# An Antibody Fv Against a Bacterial DUF2007 Protein

The surface covered by the binder in this example was a largely helical face of a bacterial DUF2007 domain-containing protein, together with the loop at the end of its chain. The binder was an antibody Fv, made of a heavy and a light variable domain. All structures and outcomes were computational predictions, untested by experiment.

Target sequence: MSSSEKMVEVYRASGEMQARVIQGLLESYGIPCLLKSDAASSVHAFTVDGMGEVRVMVWESMLDEAEKLIQGKDNG

Starting design: VH: QVQLQESGAEVMKPGASVKISCKATGYSFTSYRTEWVKQRPGHGLEWIGEIAEILGITYYNEKFKGKATFTADTSSNTAYMQLSSLTSEDSAVYYCARVERTDTYWGQGTTLTVSS VL: DIELTQSPATLSVTPGDSVSLSCRASQSISSIHHWYQQKSHESPRLLIKYMNQLASGIPSRFSGSGSGTDFTLSINSVETEDFGMYFCQQGTFFTKTFGGGTKLEIK

Co-folded model of the target and the binder:
Amino acid sequence: MSSSEKMVEVYRASGEMQARVIQGLLESYGIPCLLKSDAASSVHAFTVDGMGEVRVMVWESMLDEAEKLIQGKDNG
Amino acid sequence: QVQLQESGAEVMKPGASVKISCKATGYSFTSYRTEWVKQRPGHGLEWIGEIAEILGITYYNEKFKGKATFTADTSSNTAYMQLSSLTSEDSAVYYCARVERTDTYWGQGTTLTVSS
Amino acid sequence: DIELTQSPATLSVTPGDSVSLSCRASQSISSIHHWYQQKSHESPRLLIKYMNQLASGIPSRFSGSGSGTDFTLSINSVETEDFGMYFCQQGTFFTKTFGGGTKLEIK
């Protein structure tokens, strides 16, 4: 049985602006990430609350590091 | 396109505290991350830490924990760094830098002089 | 702690020369390696991001290479506006570190 590393959600941002800030933070410390919108539920361009959420995805092997960065690691 | 304006030069006495501001202006302001850097003659550049203002997340270089404190006012696009318990070792130029998309922009620097 | 050691400390050249500046990390680092230029009485300016990508507005005579522990900034045919300080930076492991700098000066 072969397996490949999958991406998992580390954070669910309330909009694209917040998602890009989180992406920039993670990438500046060497954690690749992918932003996924709730595109499966909408094919239209309009954005409503709850429909504008953006999932920040990282490799499963980097999830622990990514969580520490997002939580402000130094405070615990 | 993005411009960073730091507060003006400061002359302070040992033991005091100072708050340096970094105001961002520019059209495509979509990043809310500010880094702070110290430069003393002969000592090069030292990374103090960063704040992701919209997330309320801060990171400090261990050397500056207890010395530097970052805050921000997102409504005015201004980040702040407070330096406490000043000594002569704190005399330096302090830069803010902001990440905009994939590029980094620097303020003009704030000269801090701590003299008895 | 990752230390970045830049060499040489000072490099004296004539305009038109091609030069290479070295940055060595105390341990292997990821692609989070950047180069900055700082001219006298100016703030730093990003030159090369992520080891080898030219930053916006930077002339193509600048290039970056290297990986792991050894990184190089190359300037092909130095121009008079290139004299100043050059710093490398890394951002691995929840902290960011600058090298001590290389001064590029006119001979």

Residues were numbered sequentially along each chain, not by an antibody convention. Each step made one mutation in the incumbent, the best design so far, and compared the two. The starting design could not be placed on the target with confidence, so it offered no dependable contacts.

## Light position 94 and the heavy-chain loops

In step 1, the light F94Y variant looked like neither a better nor a worse predicted binder than the incumbent. The mutation added a hydroxyl to an aromatic ring in CDR-L3, but the binding mode stayed uncertain, and the starting design was retained.

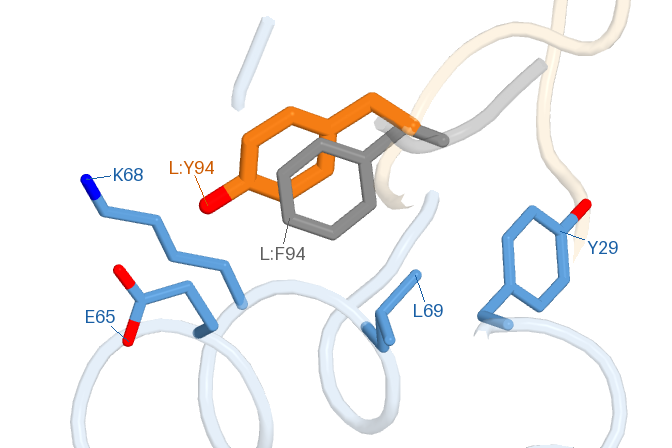
Light F94Y with target Y29, E65, K68 and L69; in the close-ups, the old side chain is gray, the new one orange and target residues blue. Throughout, dashed lines are the polar contacts of just the one model drawn; the text goes by what most predictions agree on, which may be fewer bonds.

Step 2 was heavy L55E, and the predicted call was worse. A carboxylate replaced a hydrocarbon side chain in CDR-H2. Charges are costly to bury, but neither design had a reliable placement to show whether that happened here.

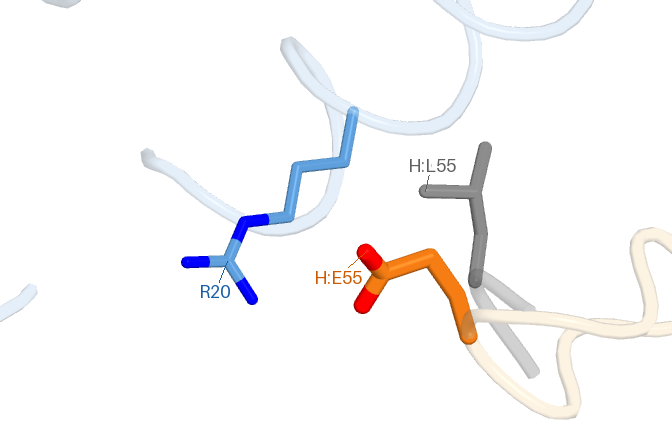
Heavy L55E with target R20, the old binder laid onto the new pose.

Against the target, the heavy L55A variant of step 3 was predicted to perform on par with the incumbent. Alanine shortened the side chain while keeping it nonpolar. The complex remained ill defined, and leucine stayed.

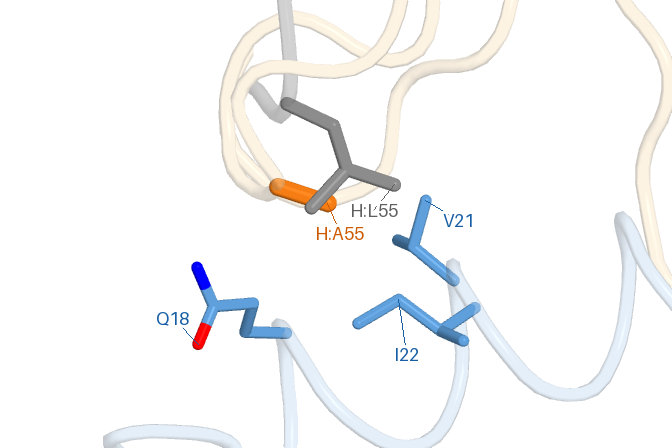
Heavy L55A with target Q18, V21 and I22.

In step 4, heavy Y32Q looked no better and no worse in the prediction. Trading this CDR-H1 ring for a flexible amide left the Fv without a settled position, and the mutation was set aside.

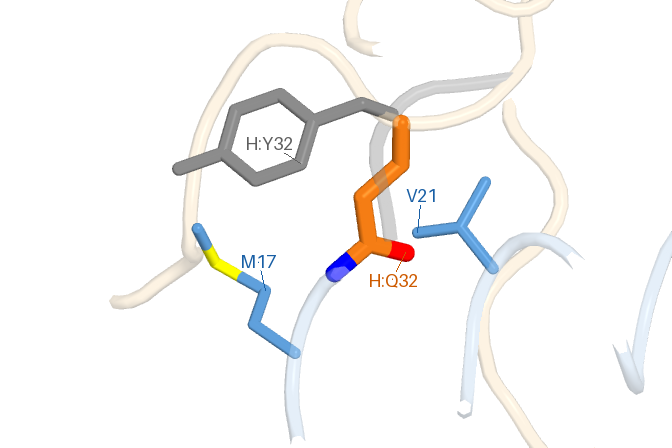
Heavy Y32Q with target M17 and V21.

For heavy L55N, step 5, the computed verdict was worse. Asparagine is close to leucine in size but polar. No contacts could be trusted, yet the results for glutamate, alanine and asparagine together suggested that this position tolerated lost bulk more readily than added polarity.

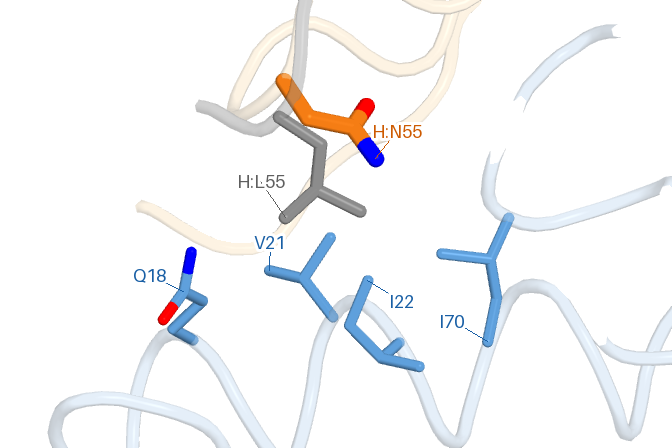
Heavy L55N with target Q18, V21, I22 and I70.

The heavy A52G variant of step 6 was predicted to perform worse than the incumbent. Glycine removed a methyl group and gave the CDR-H2 backbone more freedom. Either change might have mattered, and the uncertain placement could not distinguish them.

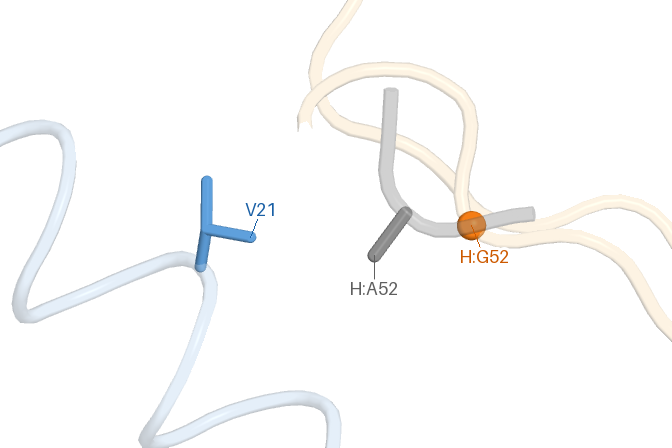
Heavy A52G with target V21.

In step 7, heavy R33L looked about equal to the incumbent in predicted binding. Replacing a positive charge in CDR-H1 with a hydrophobic branch produced no credible binding mode, and arginine was kept.

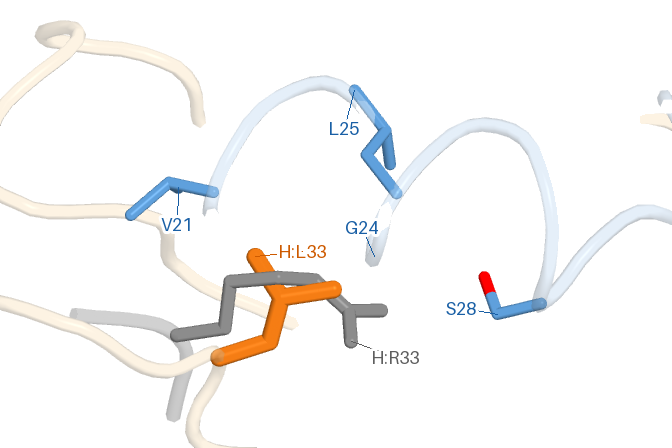
Heavy R33L with target V21, G24, L25 and S28.

Step 8 was heavy Y59F, and the predicted call was no difference. This CDR-H2 ring lost only its hydroxyl. With the complex unresolved, the tie said little about the value of that group, and tyrosine remained.

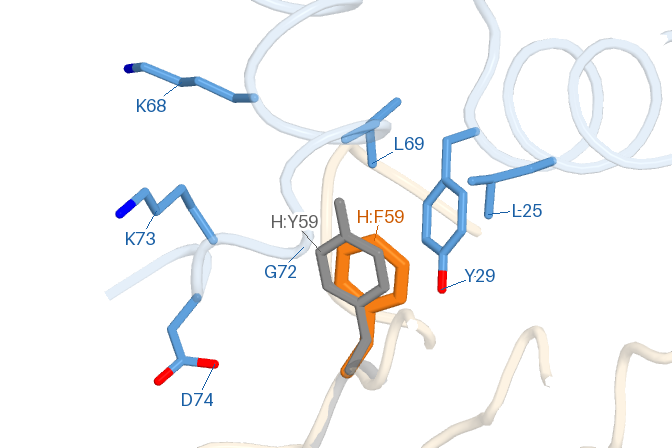
Heavy Y59F with target L25, Y29, K68, L69, G72, K73 and D74.

Against the target, heavy A52T performed on par with the incumbent in the calculation for step 9. Threonine added a small, partly polar branch. It avoided the penalty seen with glycine, but did not settle the Fv on the target and was not adopted.

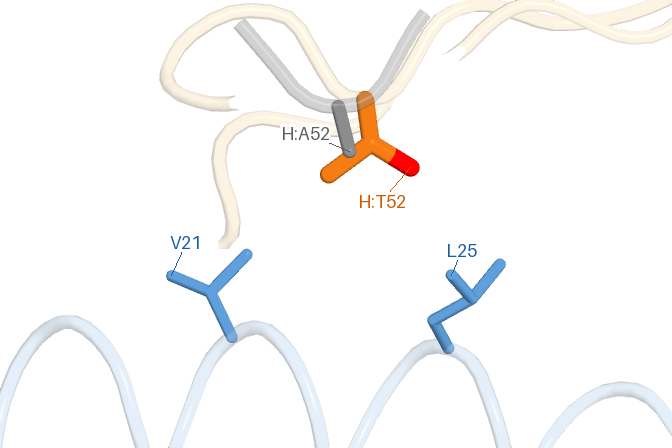
Heavy A52T with target V21 and L25.

The heavy Y32A variant of step 10 looked like neither a stronger nor a weaker predicted binder, and was dropped. Even removing the ring outright made no clear difference, although a design without a defined interface may have had little to lose.

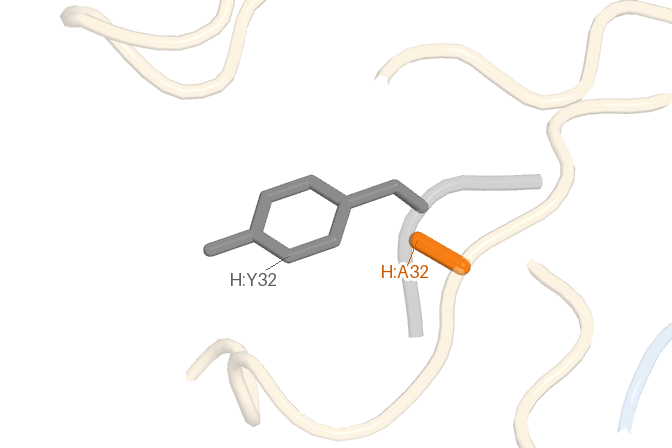
Heavy Y32A, the old binder laid onto the new pose, with no target residue close enough to be drawn.

For light F94S, step 11, the computed verdict was again no difference. A small polar residue did about as well as either aromatic at this CDR-L3 position. None gave a dependable placement, and phenylalanine stayed.

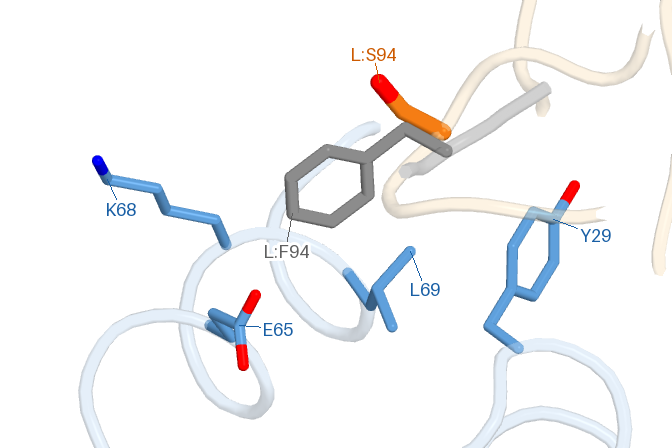
Light F94S with target Y29, E65, K68 and L69.

In step 12, heavy L55Y was predicted to perform worse than the incumbent. Tyrosine brought a large, rigid ring and a polar tip to CDR-H2. Either could have been unwelcome, and there were no reliable contacts to consult.

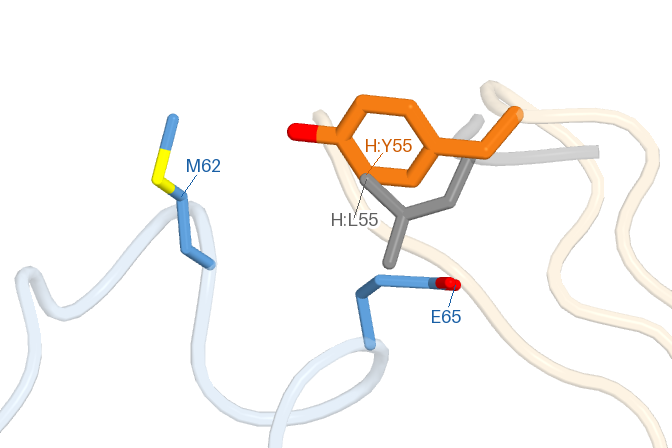
Heavy L55Y with target M62 and E65, the old binder laid onto the new pose.

The heavy L55W variant of step 13 also looked like a worse predicted binder. Its placement was uncertain too, but since tryptophan is largely hydrophobic, the result suggested that size or shape mattered here as well as polarity. The starting design was still the incumbent.

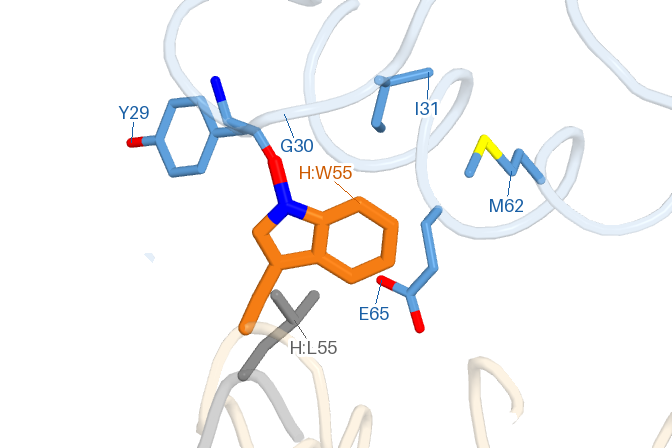
Heavy L55W with target Y29, G30, I31, M62 and E65, the old binder laid onto the new pose.

## Light position 92 and heavy position 55

Step 14 was light T92R, and the predicted call was better. Where the threonine design had lacked a definite binding mode, this one adopted a confident pose. The CDR-L3 arginine formed a salt bridge with target E65 and a hydrogen bond to the backbone of target Y29. Arginine is long, positively charged and rich in hydrogen-bond donors, so it plausibly fixed the orientation of the Fv by reaching partners that threonine could not. This variant became the incumbent.

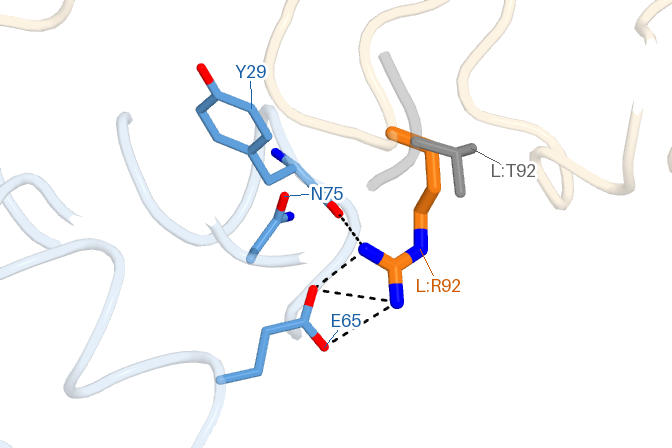
Light T92R with target Y29, E65 and N75.

Against the target, the heavy L55R variant of step 15 was predicted to perform far worse than the new incumbent. Leucine had rested against target Q18, V21 and I22, a mostly nonpolar patch on a helix. With arginine there, the complex could no longer be placed reliably. A long, charged side chain probably suited the patch poorly. The same reading fitted the earlier mutations at this position, where alanine was tolerated and polar or bulky residues were not. Leucine was retained.

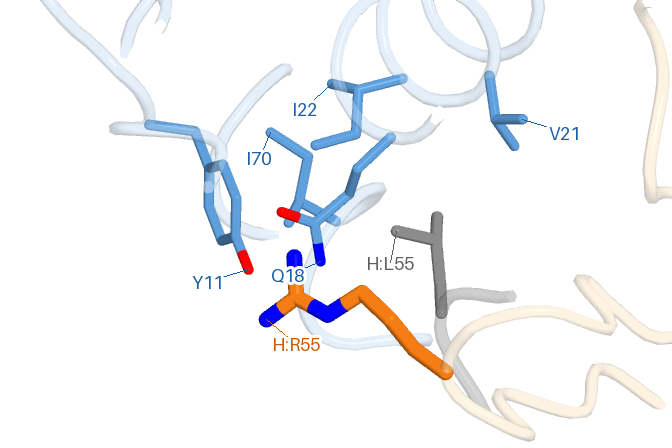
Heavy L55R with target Y11, Q18, V21, I22 and I70, the variant laid onto the earlier design's pose.

In step 16, light R92F looked like a worse predicted binder than the incumbent. Phenylalanine could supply neither the salt bridge to target E65 nor the side-chain hydrogen bonding of arginine, and the placement became uncertain again. The arginine's advantage therefore seemed to lie in its polar chemistry more than its bulk, and it was kept.

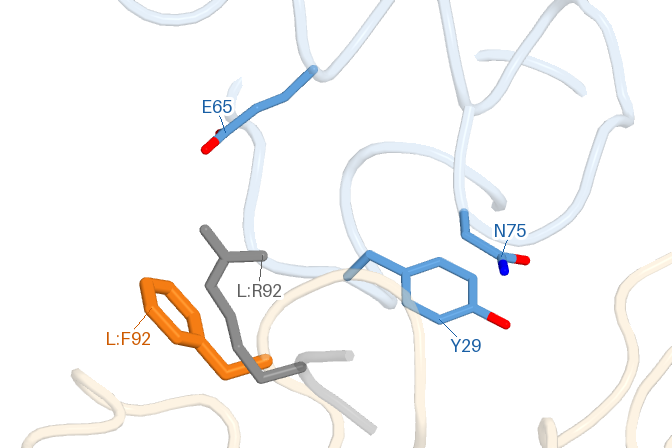
Light R92F with target Y29, E65 and N75.

## CDR-L1 and CDR-H2

For light I32V, step 17, the computed verdict was better. The CDR-L1 isoleucine had touched target G30, whereas valine, one carbon smaller, lay against target Y29. Trimming the side chain may have let the loop sit more comfortably beside the tyrosine, although the contacts alone did not establish the cause. The mutation joined light T92R in the incumbent.

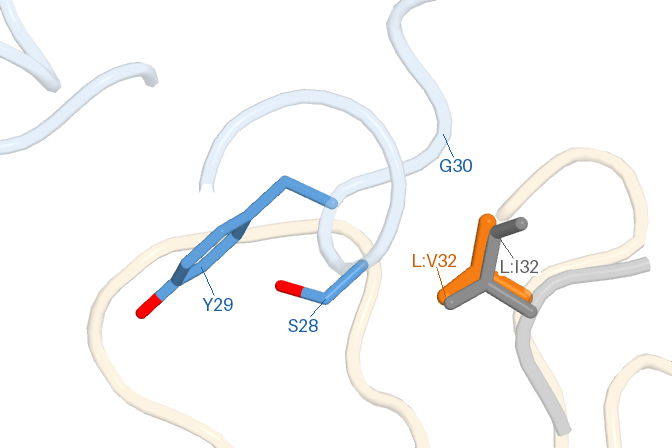
Light I32V with target S28, Y29 and G30.

Against the target, the heavy A52L variant of step 18 was predicted to perform far better than the incumbent. Alanine had made no consistent contact, but leucine reached from CDR-H2 to target V21 and L25, nonpolar residues one helical turn apart. It probably filled space that alanine had left empty. This fitted the decline with glycine and the tie with the short threonine, though both had been tested in the starting design.

The interface shifted elsewhere as well. Heavy Y32 gained contact with target M17 and V21, and heavy I54 with target Q18. Hydrogen bonds from heavy E50 to target Y29 and from heavy Y59 to the backbone of target L69 were lost, as was the contact between light F94 and target D74. Closer packing along the helix apparently outweighed these losses, and the mutation was carried forward.

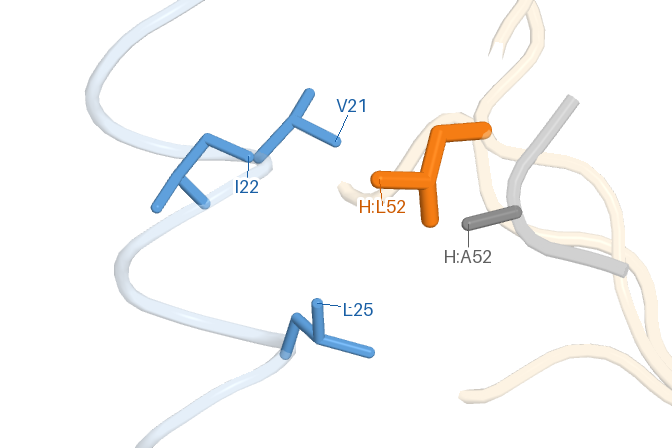
Heavy A52L with target V21, I22 and L25.

## The assembled interface

The best design overall combined light T92R + light I32V + heavy A52L. It had a confidently modelled interface and was predicted to bind far better than the starting design.

Final design: VH: QVQLQESGAEVMKPGASVKISCKATGYSFTSYRTEWVKQRPGHGLEWIGEILEILGITYYNEKFKGKATFTADTSSNTAYMQLSSLTSEDSAVYYCARVERTDTYWGQGTTLTVSS VL: DIELTQSPATLSVTPGDSVSLSCRASQSISSVHHWYQQKSHESPRLLIKYMNQLASGIPSRFSGSGSGTDFTLSINSVETEDFGMYFCQQGRFFTKTFGGGTKLEIK

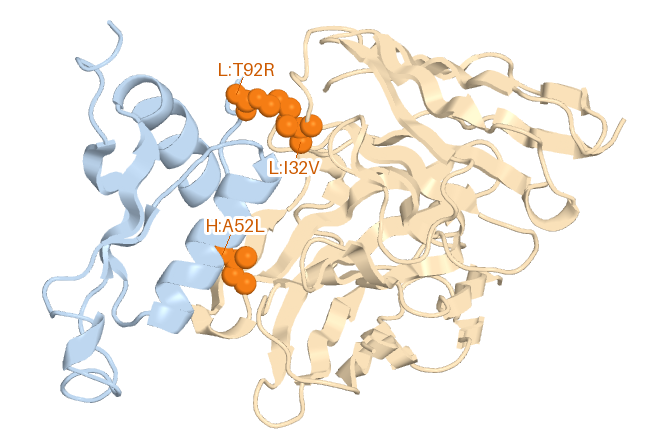
The final complex, with the target pale blue, the binder pale orange and the side chains that differ from the start as orange spheres.

## What this target wants from a binder

The predictions favored aliphatic side chains against the target helix bearing M17, Q18, V21, I22 and L25. Leucine did best at heavy 52 and was unsurpassed at heavy 55, with heavy I54 and Y32 extending the covered patch. On the light chain, they favored arginine at 92, paired with target E65, and valine over isoleucine at 32, beside target Y29.

Other residues completed the modelled interface. Heavy R33 lay against target L25 and hydrogen-bonded to target S28 and the backbone of target G24. Heavy Y59 touched target L25, I70 and G72 and bonded to the I70 backbone. Light F94 met target L69, G72 and K73, while its backbone bonded to target Y29 and N75. Light F93 covered target N75 and G76, and light K96 lay against target Y29. The ties at heavy 32, 33 and 59 and light 94 all arose before a pose was established, so they did not show those side chains to be dispensable.

The predictions disfavored glycine at heavy 52, phenylalanine in place of arginine at light 92, and charged, polar or large aromatic residues at heavy 55. Overall, they favored well-fitted hydrocarbon on the target's nonpolar helical patch and a positive charge within reach of its E65.